A nanobody against dynein light chain from Petrosaviidae

A phenylalanine on a helix of the target, dynein light chain from Petrosaviidae, lies at the heart of this binding site. Beside it are a methionine and a tyrosine, with charged residues around the rim. Every structure and outcome described here comes from computational modelling, and none has been tested in the laboratory.

Target sequence, possibly one domain of the protein: MGTKGSQRLAVDGQRRRRSVSGTTIGAKQAAALLHVKVIAAEMAEFMQVHAFRSARRACAQQGDRFSTKQVASEIKKEFDKTYGPTWHCIVGTSFGSFVTHSRGCFLYFTMDNILIMLFMTRSHELLTS

Starting nanobody: QVQLQESGGGLVQAGGSLRLSCAASGSSFRINPAGWYRQAPGKQRELVAVIIGDSTDYADSVKGRFTISRDNAKNTVYLQMDSLRPEDTAVYYCNAVNRRDPGRQYWGQGTQVTVSS

Predicted structure:
């Protein structure tokens, strides 16, 4: 379920059409509104929207000193609270990554000029106990 | 096995109301979070309303007319649809994830809503 499409705003001498401001709940619409580009997703659509909004909120809480660690912490905490442990979040402007994640629990996107990777892992010992 | 069953669809005149229900079976599964989607003929499925904990949100096209809610005792999520319009005609689907395994999505079979003018 997860081939992401390329998103771009084509401004070709015309005003935007029905891209009206306002609240949108779908993942494509929320991404466009919040200036999100999805790099990779294996996650339910409403969870993706939840992640985009959580990221925007976490970024908006930053003052003059922007902290990618604080943004990552807030997103991870929100997802642990809502969907159970254990979520991980990486936020930065440039990083390599190679992770293993639970099926259906991975999202990698940009917001403004930062990269955000959000994913869940589960302990095998908990599954076997 | 977890199953989601929608009900409450039907034919209604414009301006009327319907209440959709999505009941989860499979005794230890709790609907949380959940969303309602709709798909009109020839269109892509769109998310209409979502409930995450106590927080709710709606597509602009239905704000003020639709209300999503949850009854934890009945393990059921509802979509109250008021002031229905012909453009609300679609198959409505319930979608939920399990808090303990949120990578596993559950979908209902869908319920038809037809709004005549």
């Amino acid at each position: 379920m997860g081939t992401k499409g390329s998103q771009r705003l084509a401004v070709d001498g015309q005003r935007r059409r029905r891209s009206v401001s306002g609240t949108t709940i779908g993942a494509k619409q929320a991404a466009a509104l919040l200036h999100v580009k999805v790099i990779a997703a294996e996650m339910a659509e409403f969870m993706q929207v939840h992640a985009f909004r959580s990221a925007r909120r976490a970024c908006a809480q930053q003052g003059d000193r922007f902290s990618t660690k604080q943004v990552a912490s807030e997103i991870k905490k929100e997802f642990d609270k809502t969907y159970g442990p254990t979520w991980h979040c990486i936020v930065g402007t440039s990083f390599g990554s190679f992770v293993t994640h639970s099926r259906g629990c991975f999202l990698y996107f940009t917001m403004d000029n930062i990269l955000i990777m959000l994913f869940m892992t589960r302990s095998h010992e908990l599954l076997t106990s | 096995q977890v199953q989601l069953q929608e009900s409450g669809g039907g034919l209604v005149q414009a301006g009327g109301s319907l209440r959709l229900s999505c009941a989860a079976s499979g005794s230890s599964f709790r609907i949380n979070p959940a969303g309602w989607y709709r798909q009109a003929p020839g269109k892509q499925r769109e998310l209409v309303a979502v409930i995450i904990g106590d927080s709710t949100d709606y597509a602009d096209s239905v704000k003020g007319r639709f209300t999503i809610s949850r009854d934890n005792a009945k393990n059921t999520v509802y979509l109250q649809m008021d002031s229905l319009r012909p453009e609300d005609t679609a198959v409505y689907y319930c979608n939920a994830v399990n808090r303990r395994d949120p990578g596993r999505q559950y979908w209902g079979q869908g319920t038809q809503v037809t709004v005549s003018s």

Numbering runs sequentially along each chain and follows no antibody scheme. Each variant carries mutations in the nanobody and is compared with the template, the best design so far, which is initially the starting sequence.

The first variant changes Arg99 to Gly and Pro102 to Trp, both in CDR3. Arg99 hydrogen-bonds to the backbone of target Lys81 and Thr82, while Pro102 rests against target Met47, Tyr83 and Met120. The pair is predicted to be strongly deleterious, and no reliable binding pose emerges. Glycine may loosen the loop, or tryptophan may be too bulky for the proline's place.

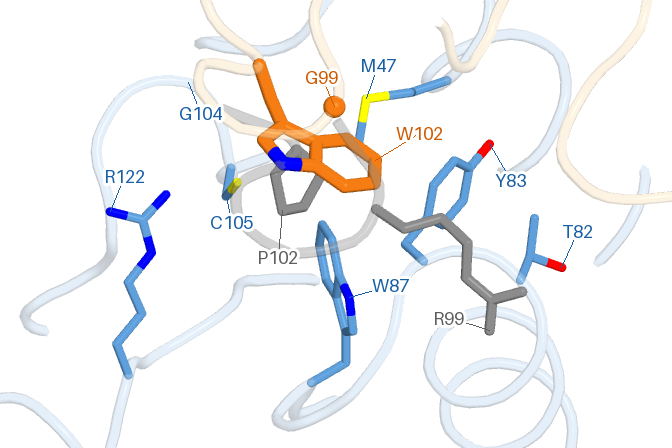
Pro102 to Trp and Arg99 to Gly near target Met47, Thr82, Tyr83 and Trp87, with old side chains gray, new ones orange and target residues blue. The close-ups each come from a single predicted structure, whose polar contacts are dashed; the text follows the consensus of the predictions, so the two can differ.

Next come Val97 to Ile and Arg99 to Tyr. Val97, in CDR3, contacts target Phe46, Met47 and Tyr83, and Arg99 has its backbone hydrogen bonds. This variant is superior by the score and becomes the template. Ile97 keeps Phe46 and Met47, Tyr99 lies against Tyr83, and the nanobody's Pro102 reaches target Trp87. Added nonpolar packing may outweigh the lost hydrogen bonds, though neither mutation can be credited alone.

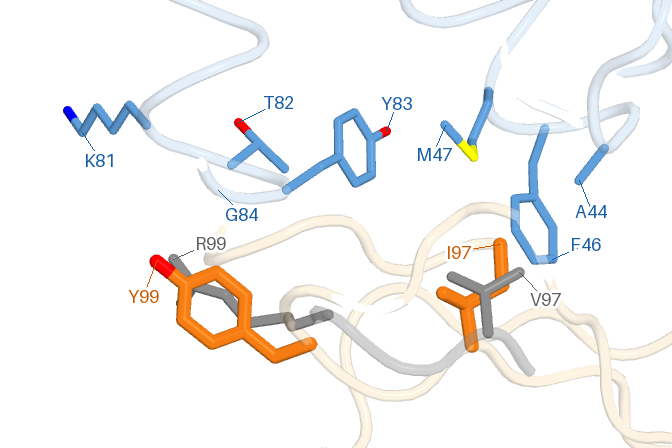
Arg99 to Tyr and Val97 to Ile, with target Phe46, Met47, Thr82 and Tyr83.

Pro33 to Ala alters a CDR1 residue that touches target Phe46 and Tyr83. It is paired with Arg104 to Val, at a CDR3 position with no persistent target contact. The predicted effect is neutral, so the template stays. Ala33 retains only Phe46, and Val104 remains free. The nanobody's Asn32 gains a hydrogen bond to the backbone of target Thr82 and its Ile52 reaches Phe46, which may offset the losses.

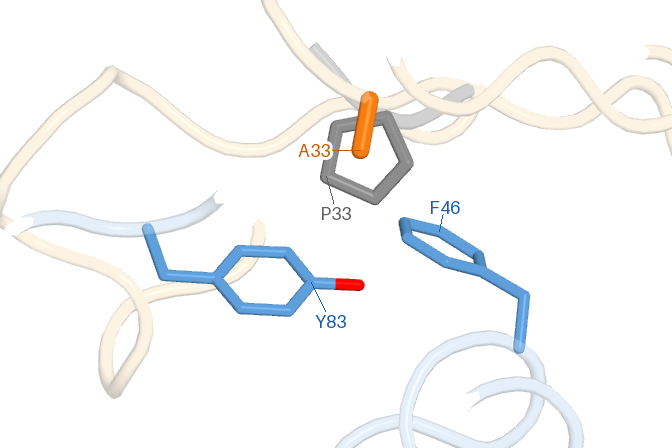
Pro33 to Ala beside target Phe46 and Tyr83.

Another variant combines Asn98 to Ser with Tyr99 to Arg in CDR3. Asn98 makes no lasting contact, whereas Tyr99 leans on target Tyr83. The result is inferior by the score and is set aside. Ser98 is also unengaged, and Arg99 bonds to the backbone of target Thr82. The nanobody's Asp57 loses target Ile25 and its Pro102 loses Trp87, so the hydrogen bond may not repay the packing given up.

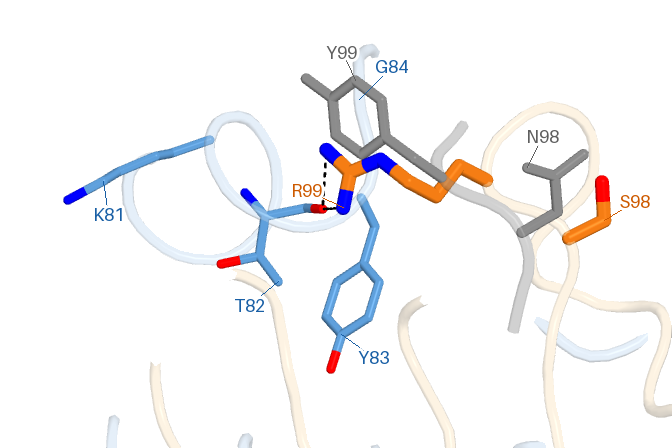
Tyr99 to Arg and Asn98 to Ser, with target Lys81, Thr82, Tyr83 and Gly84.

In CDR1, Asn32 to Phe is tried with Pro33 to Ala. Asn32 only grazes target Thr82, and Pro33 sits against Phe46 and Tyr83. The mutations are predicted to stabilize the complex and are carried forward. Phe32 covers Thr82 and Tyr83, Ala33 keeps Phe46, and the nanobody's Ile52 trades target His50 for Phe46 and Tyr83. Ile97 likewise trades Met47 for Tyr83. Since Ala33 also appeared in a neutral variant, the new aromatic ring is the likelier contributor, although it is never tested alone.

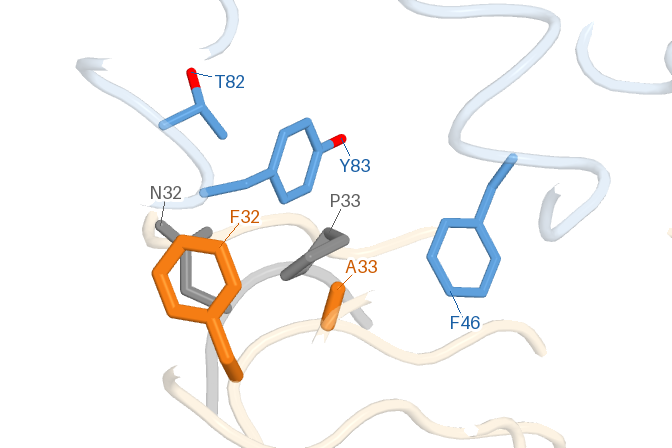
Pro33 to Ala and Asn32 to Phe, with target Phe46, Thr82 and Tyr83.

Gly35 to Ala and Arg100 to Leu follow. Gly35, in CDR1, brushes target Phe46, and Arg100, in CDR3, hydrogen-bonds through its backbone to target Arg122. By the score, this variant is far inferior. Ala35 now presses on Phe46, while Leu100 hardly meets Arg122. The added methyl group may crowd the phenylalanine, or the loop may have shifted away from its hydrogen bond.

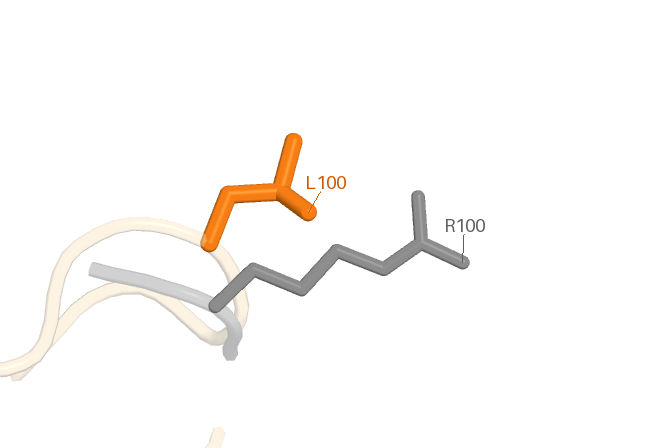
Arg100 to Leu, with no target residue near enough to be drawn.

Asn98 to Ser and Tyr99 to Arg are then applied to the template that carries Phe32 and Ala33. Here neither Asn98 nor Tyr99 holds a consistent target contact. The pair is predicted to be beneficial and enters the template. Ser98 stays free, but Arg99 bonds to the backbone of target Lys81 and Thr82 and lies along Tyr83. The nanobody's Ile97 regains target Met47, though its Pro102 loses target Cys105. Context probably explains the reversal: arginine earlier displaced a tyrosine that was packing, and now replaces an idle one.

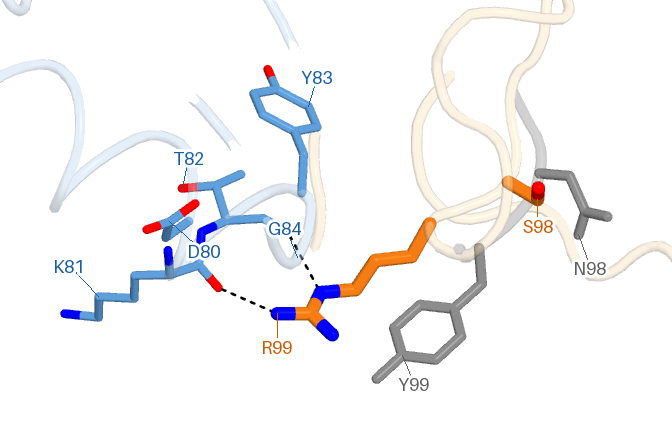
Tyr99 to Arg and Asn98 to Ser, with target Asp80, Lys81, Thr82 and Tyr83.

Ile97 to Leu comes with Gly103 to Ala, also in CDR3. Ile97 contacts target Phe46, Met47 and Tyr83, while Gly103 skims the target loop from Arg103 to Cys105. A large destabilization of the complex is predicted. Leu97 keeps only Phe46, and Ala103 adds no new contact. The nanobody's Phe32 loses target Tyr83, and its framework Tyr37 loses a hydrogen bond to target Glu45. Leucine's different branching may fit poorly, or the loop may need glycine's flexibility.

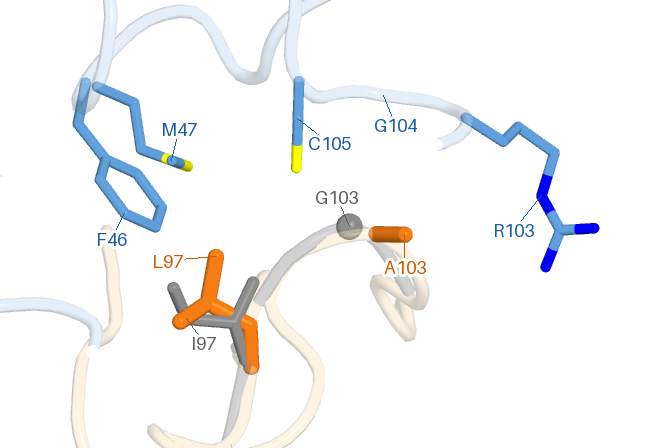
Ile97 to Leu and Gly103 to Ala near target Phe46, Met47 and Arg103 to Cys105, with the old binder laid onto the new pose.

The next mutations are Asp57 to Phe and Pro102 to Lys. Asp57, in CDR2, touches target Ile25 and forms a salt bridge with Arg53. Pro102 nestles against target Met47, Tyr83 and Met120. The variant is markedly inferior by the score, and its placement on the target is uncertain. Phenylalanine cannot form the salt bridge and lysine would bring charge to a nonpolar patch, so either could be responsible.

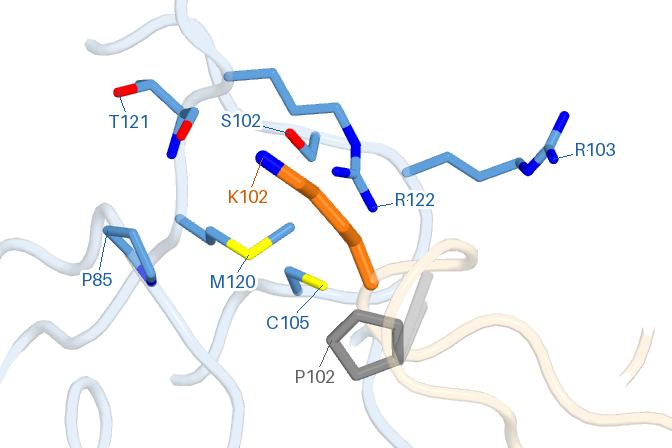
Pro102 to Lys near target Arg103, Met120 and Arg122, with the variant laid onto the earlier design's pose.

Asp57 to Ala and Asp101 to Val change acidic residues that pair with target Arg53 and Arg122, respectively. The prediction is strongly deleterious. Ala57 settles against target Gly22, Thr23 and Thr24, Val101 in CDR3 finds no stable partner, and the nanobody's Pro102 loses target Met47. The new packing seems a poor substitute for the salt bridges.

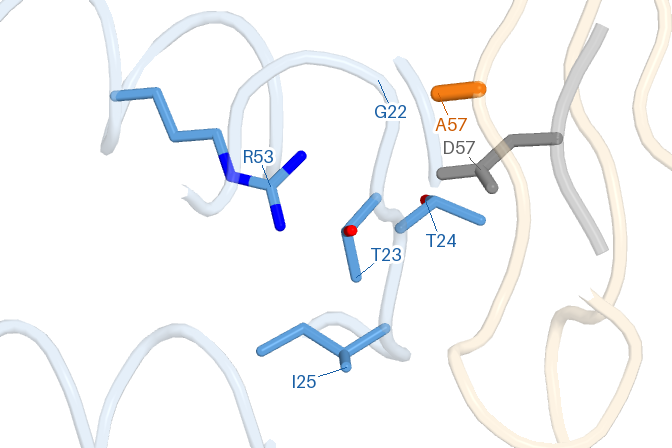
Asp57 to Ala, with target Gly22 to Ile25 and Arg53.

Phe32 to Arg is combined with Asp57 to Gly. Phe32 lies over target Thr82 and Tyr83, and Asp57 engages Ile25 and Arg53. These mutations are predicted to destabilize the complex greatly. The nanobody shifts position, with Arg32 touching Thr82 and bonding to its backbone but missing Tyr83, and Gly57 holding nothing steadily. Losing anchors in both CDR1 and CDR2 plausibly allows the movement.

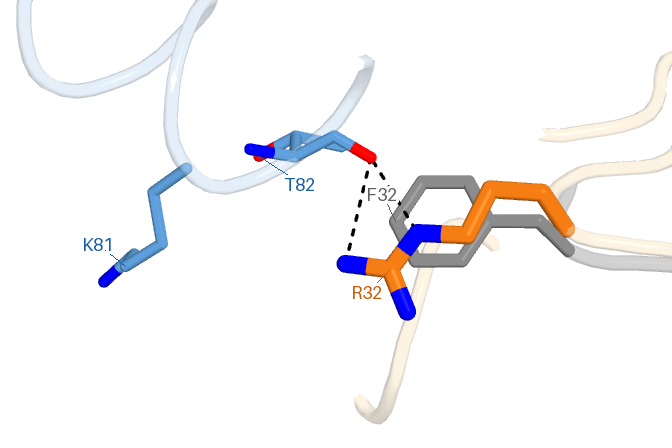
Phe32 to Arg near target Lys81 and Thr82, with the old binder laid onto the new pose.

A further variant has Asp57 to Tyr and Ile97 to Thr, changing the partner of target Arg53 and the residue that spans Phe46, Met47 and Tyr83. It proves much inferior by the score. The pose moves, Tyr57 has no consistent contact, and Thr97 only just reaches Phe46. Threonine branches like isoleucine but is probably too small and polar here, and the salt bridge is gone as well.

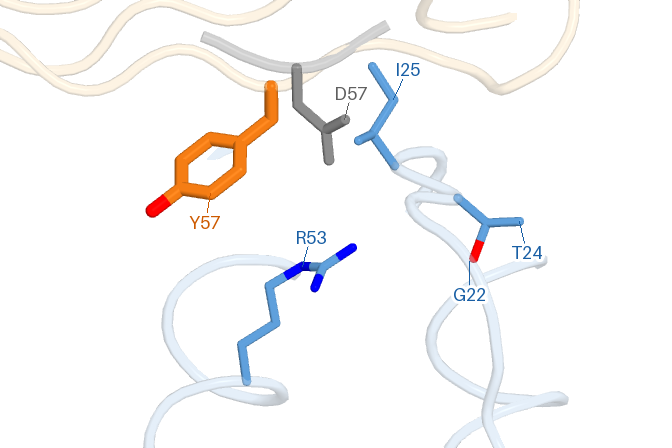
Asp57 to Tyr, with target Gly22, Thr24, Ile25 and Arg53.

Asn95 to Arg and Asp101 to Glu both lie in CDR3. Asn95 lightly touches target Phe46, and Asp101 pairs with Arg122. Together they are predicted to be highly deleterious. Glu101 preserves the salt bridge and Arg95 meets target Ala44, but the nanobody's Arg99 loses its bond to target Thr82. The longer side chains may displace the loop, though the contacts do not fully explain so large a decline.

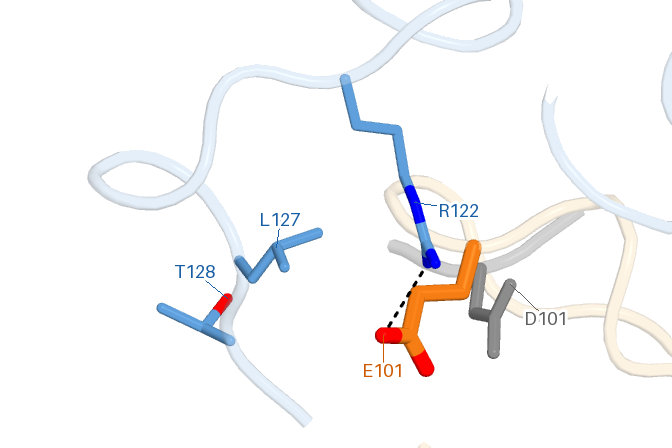
Asp101 to Glu, with target Arg122, Leu127 and Thr128.

Ile97 to Val is paired with Arg99 to Leu. Ile97 spans target Phe46, Met47 and Tyr83, while Arg99 touches Tyr83 and bonds to the backbone of Lys81 and Thr82. The complex is predicted to be substantially destabilized. Val97 reaches only Phe46, and Leu99 keeps Tyr83 without the hydrogen bonds. Reduced packing and lost polar contacts may both matter.

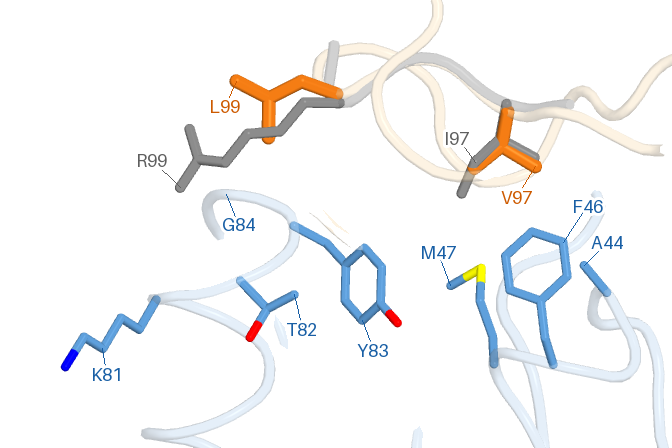
Arg99 to Leu and Ile97 to Val, with target Phe46, Met47, Lys81, Thr82 and Tyr83.

Ile97 to Val is also tried with Arg99 to Met, starting from the same contacts. This variant, too, is far inferior by the score. Val97 again holds only Phe46, and Met99 only Tyr83. Methionine offers some of arginine's reach but lacks its hydrogen-bond donors, which may matter, although the shared valine could account for both results.

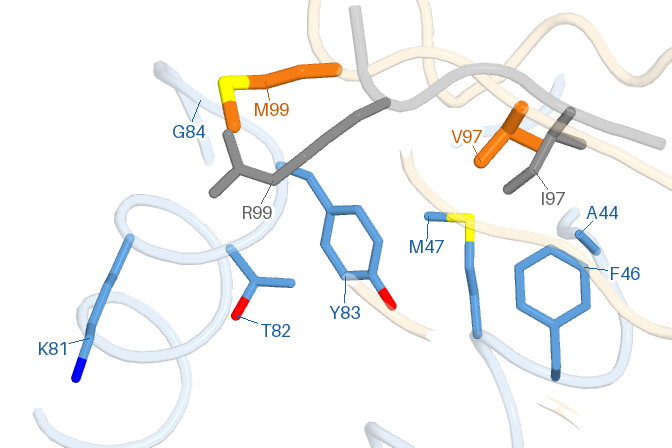
Arg99 to Met and Ile97 to Val, with target Phe46, Met47, Lys81, Thr82 and Tyr83.

The best design overall carries Asn32 to Phe, Pro33 to Ala, Val97 to Ile and Asn98 to Ser, with Arg99 restored. It is far superior to the start by the score, and its interface is modelled with confidence.

Final nanobody: QVQLQESGGGLVQAGGSLRLSCAASGSSFRIFAAGWYRQAPGKQRELVAVIIGDSTDYADSVKGRFTISRDNAKNTVYLQMDSLRPEDTAVYYCNAISRRDPGRQYWGQGTQVTVSS

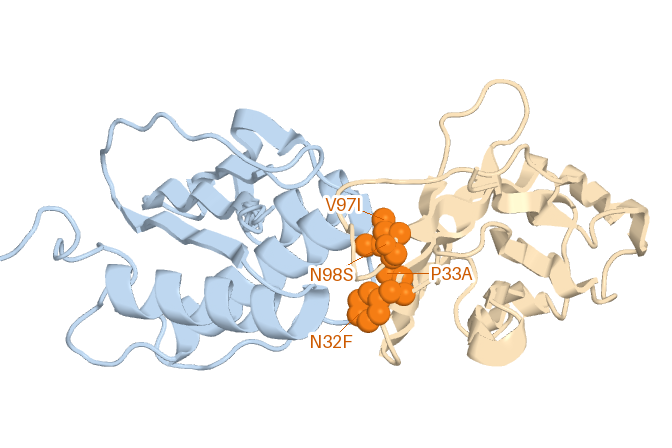
The final complex, with the target pale blue, the nanobody pale orange and side chains that differ from the start as orange spheres.

The predictions favor close nonpolar packing over target Phe46, Met47 and Tyr83. The nanobody supplies it with an aromatic Phe32, Ile97 and a compact Pro102, supported by Ala33, Val50 and Ile52. Around this core, they favor Asp57 opposite target Arg53, Asp101 and the backbone of Arg100 opposite Arg122, and, alongside Phe32 and Ala33, Arg99 against the backbone of target Lys81 and Thr82. The framework adds Tyr37 against target Glu45 and Leu47 against Ile25, neither of which is varied.

Because the mutations come in pairs, the cautions for each position are inferences. In the final design's setting, the predictions disfavor removing either aspartate's charge, putting Leu, Val or Thr at nanobody position 97, using a purely nonpolar side chain at 99, placing bulk or charge at 102, and enlarging Gly35, Asn95 or Gly103.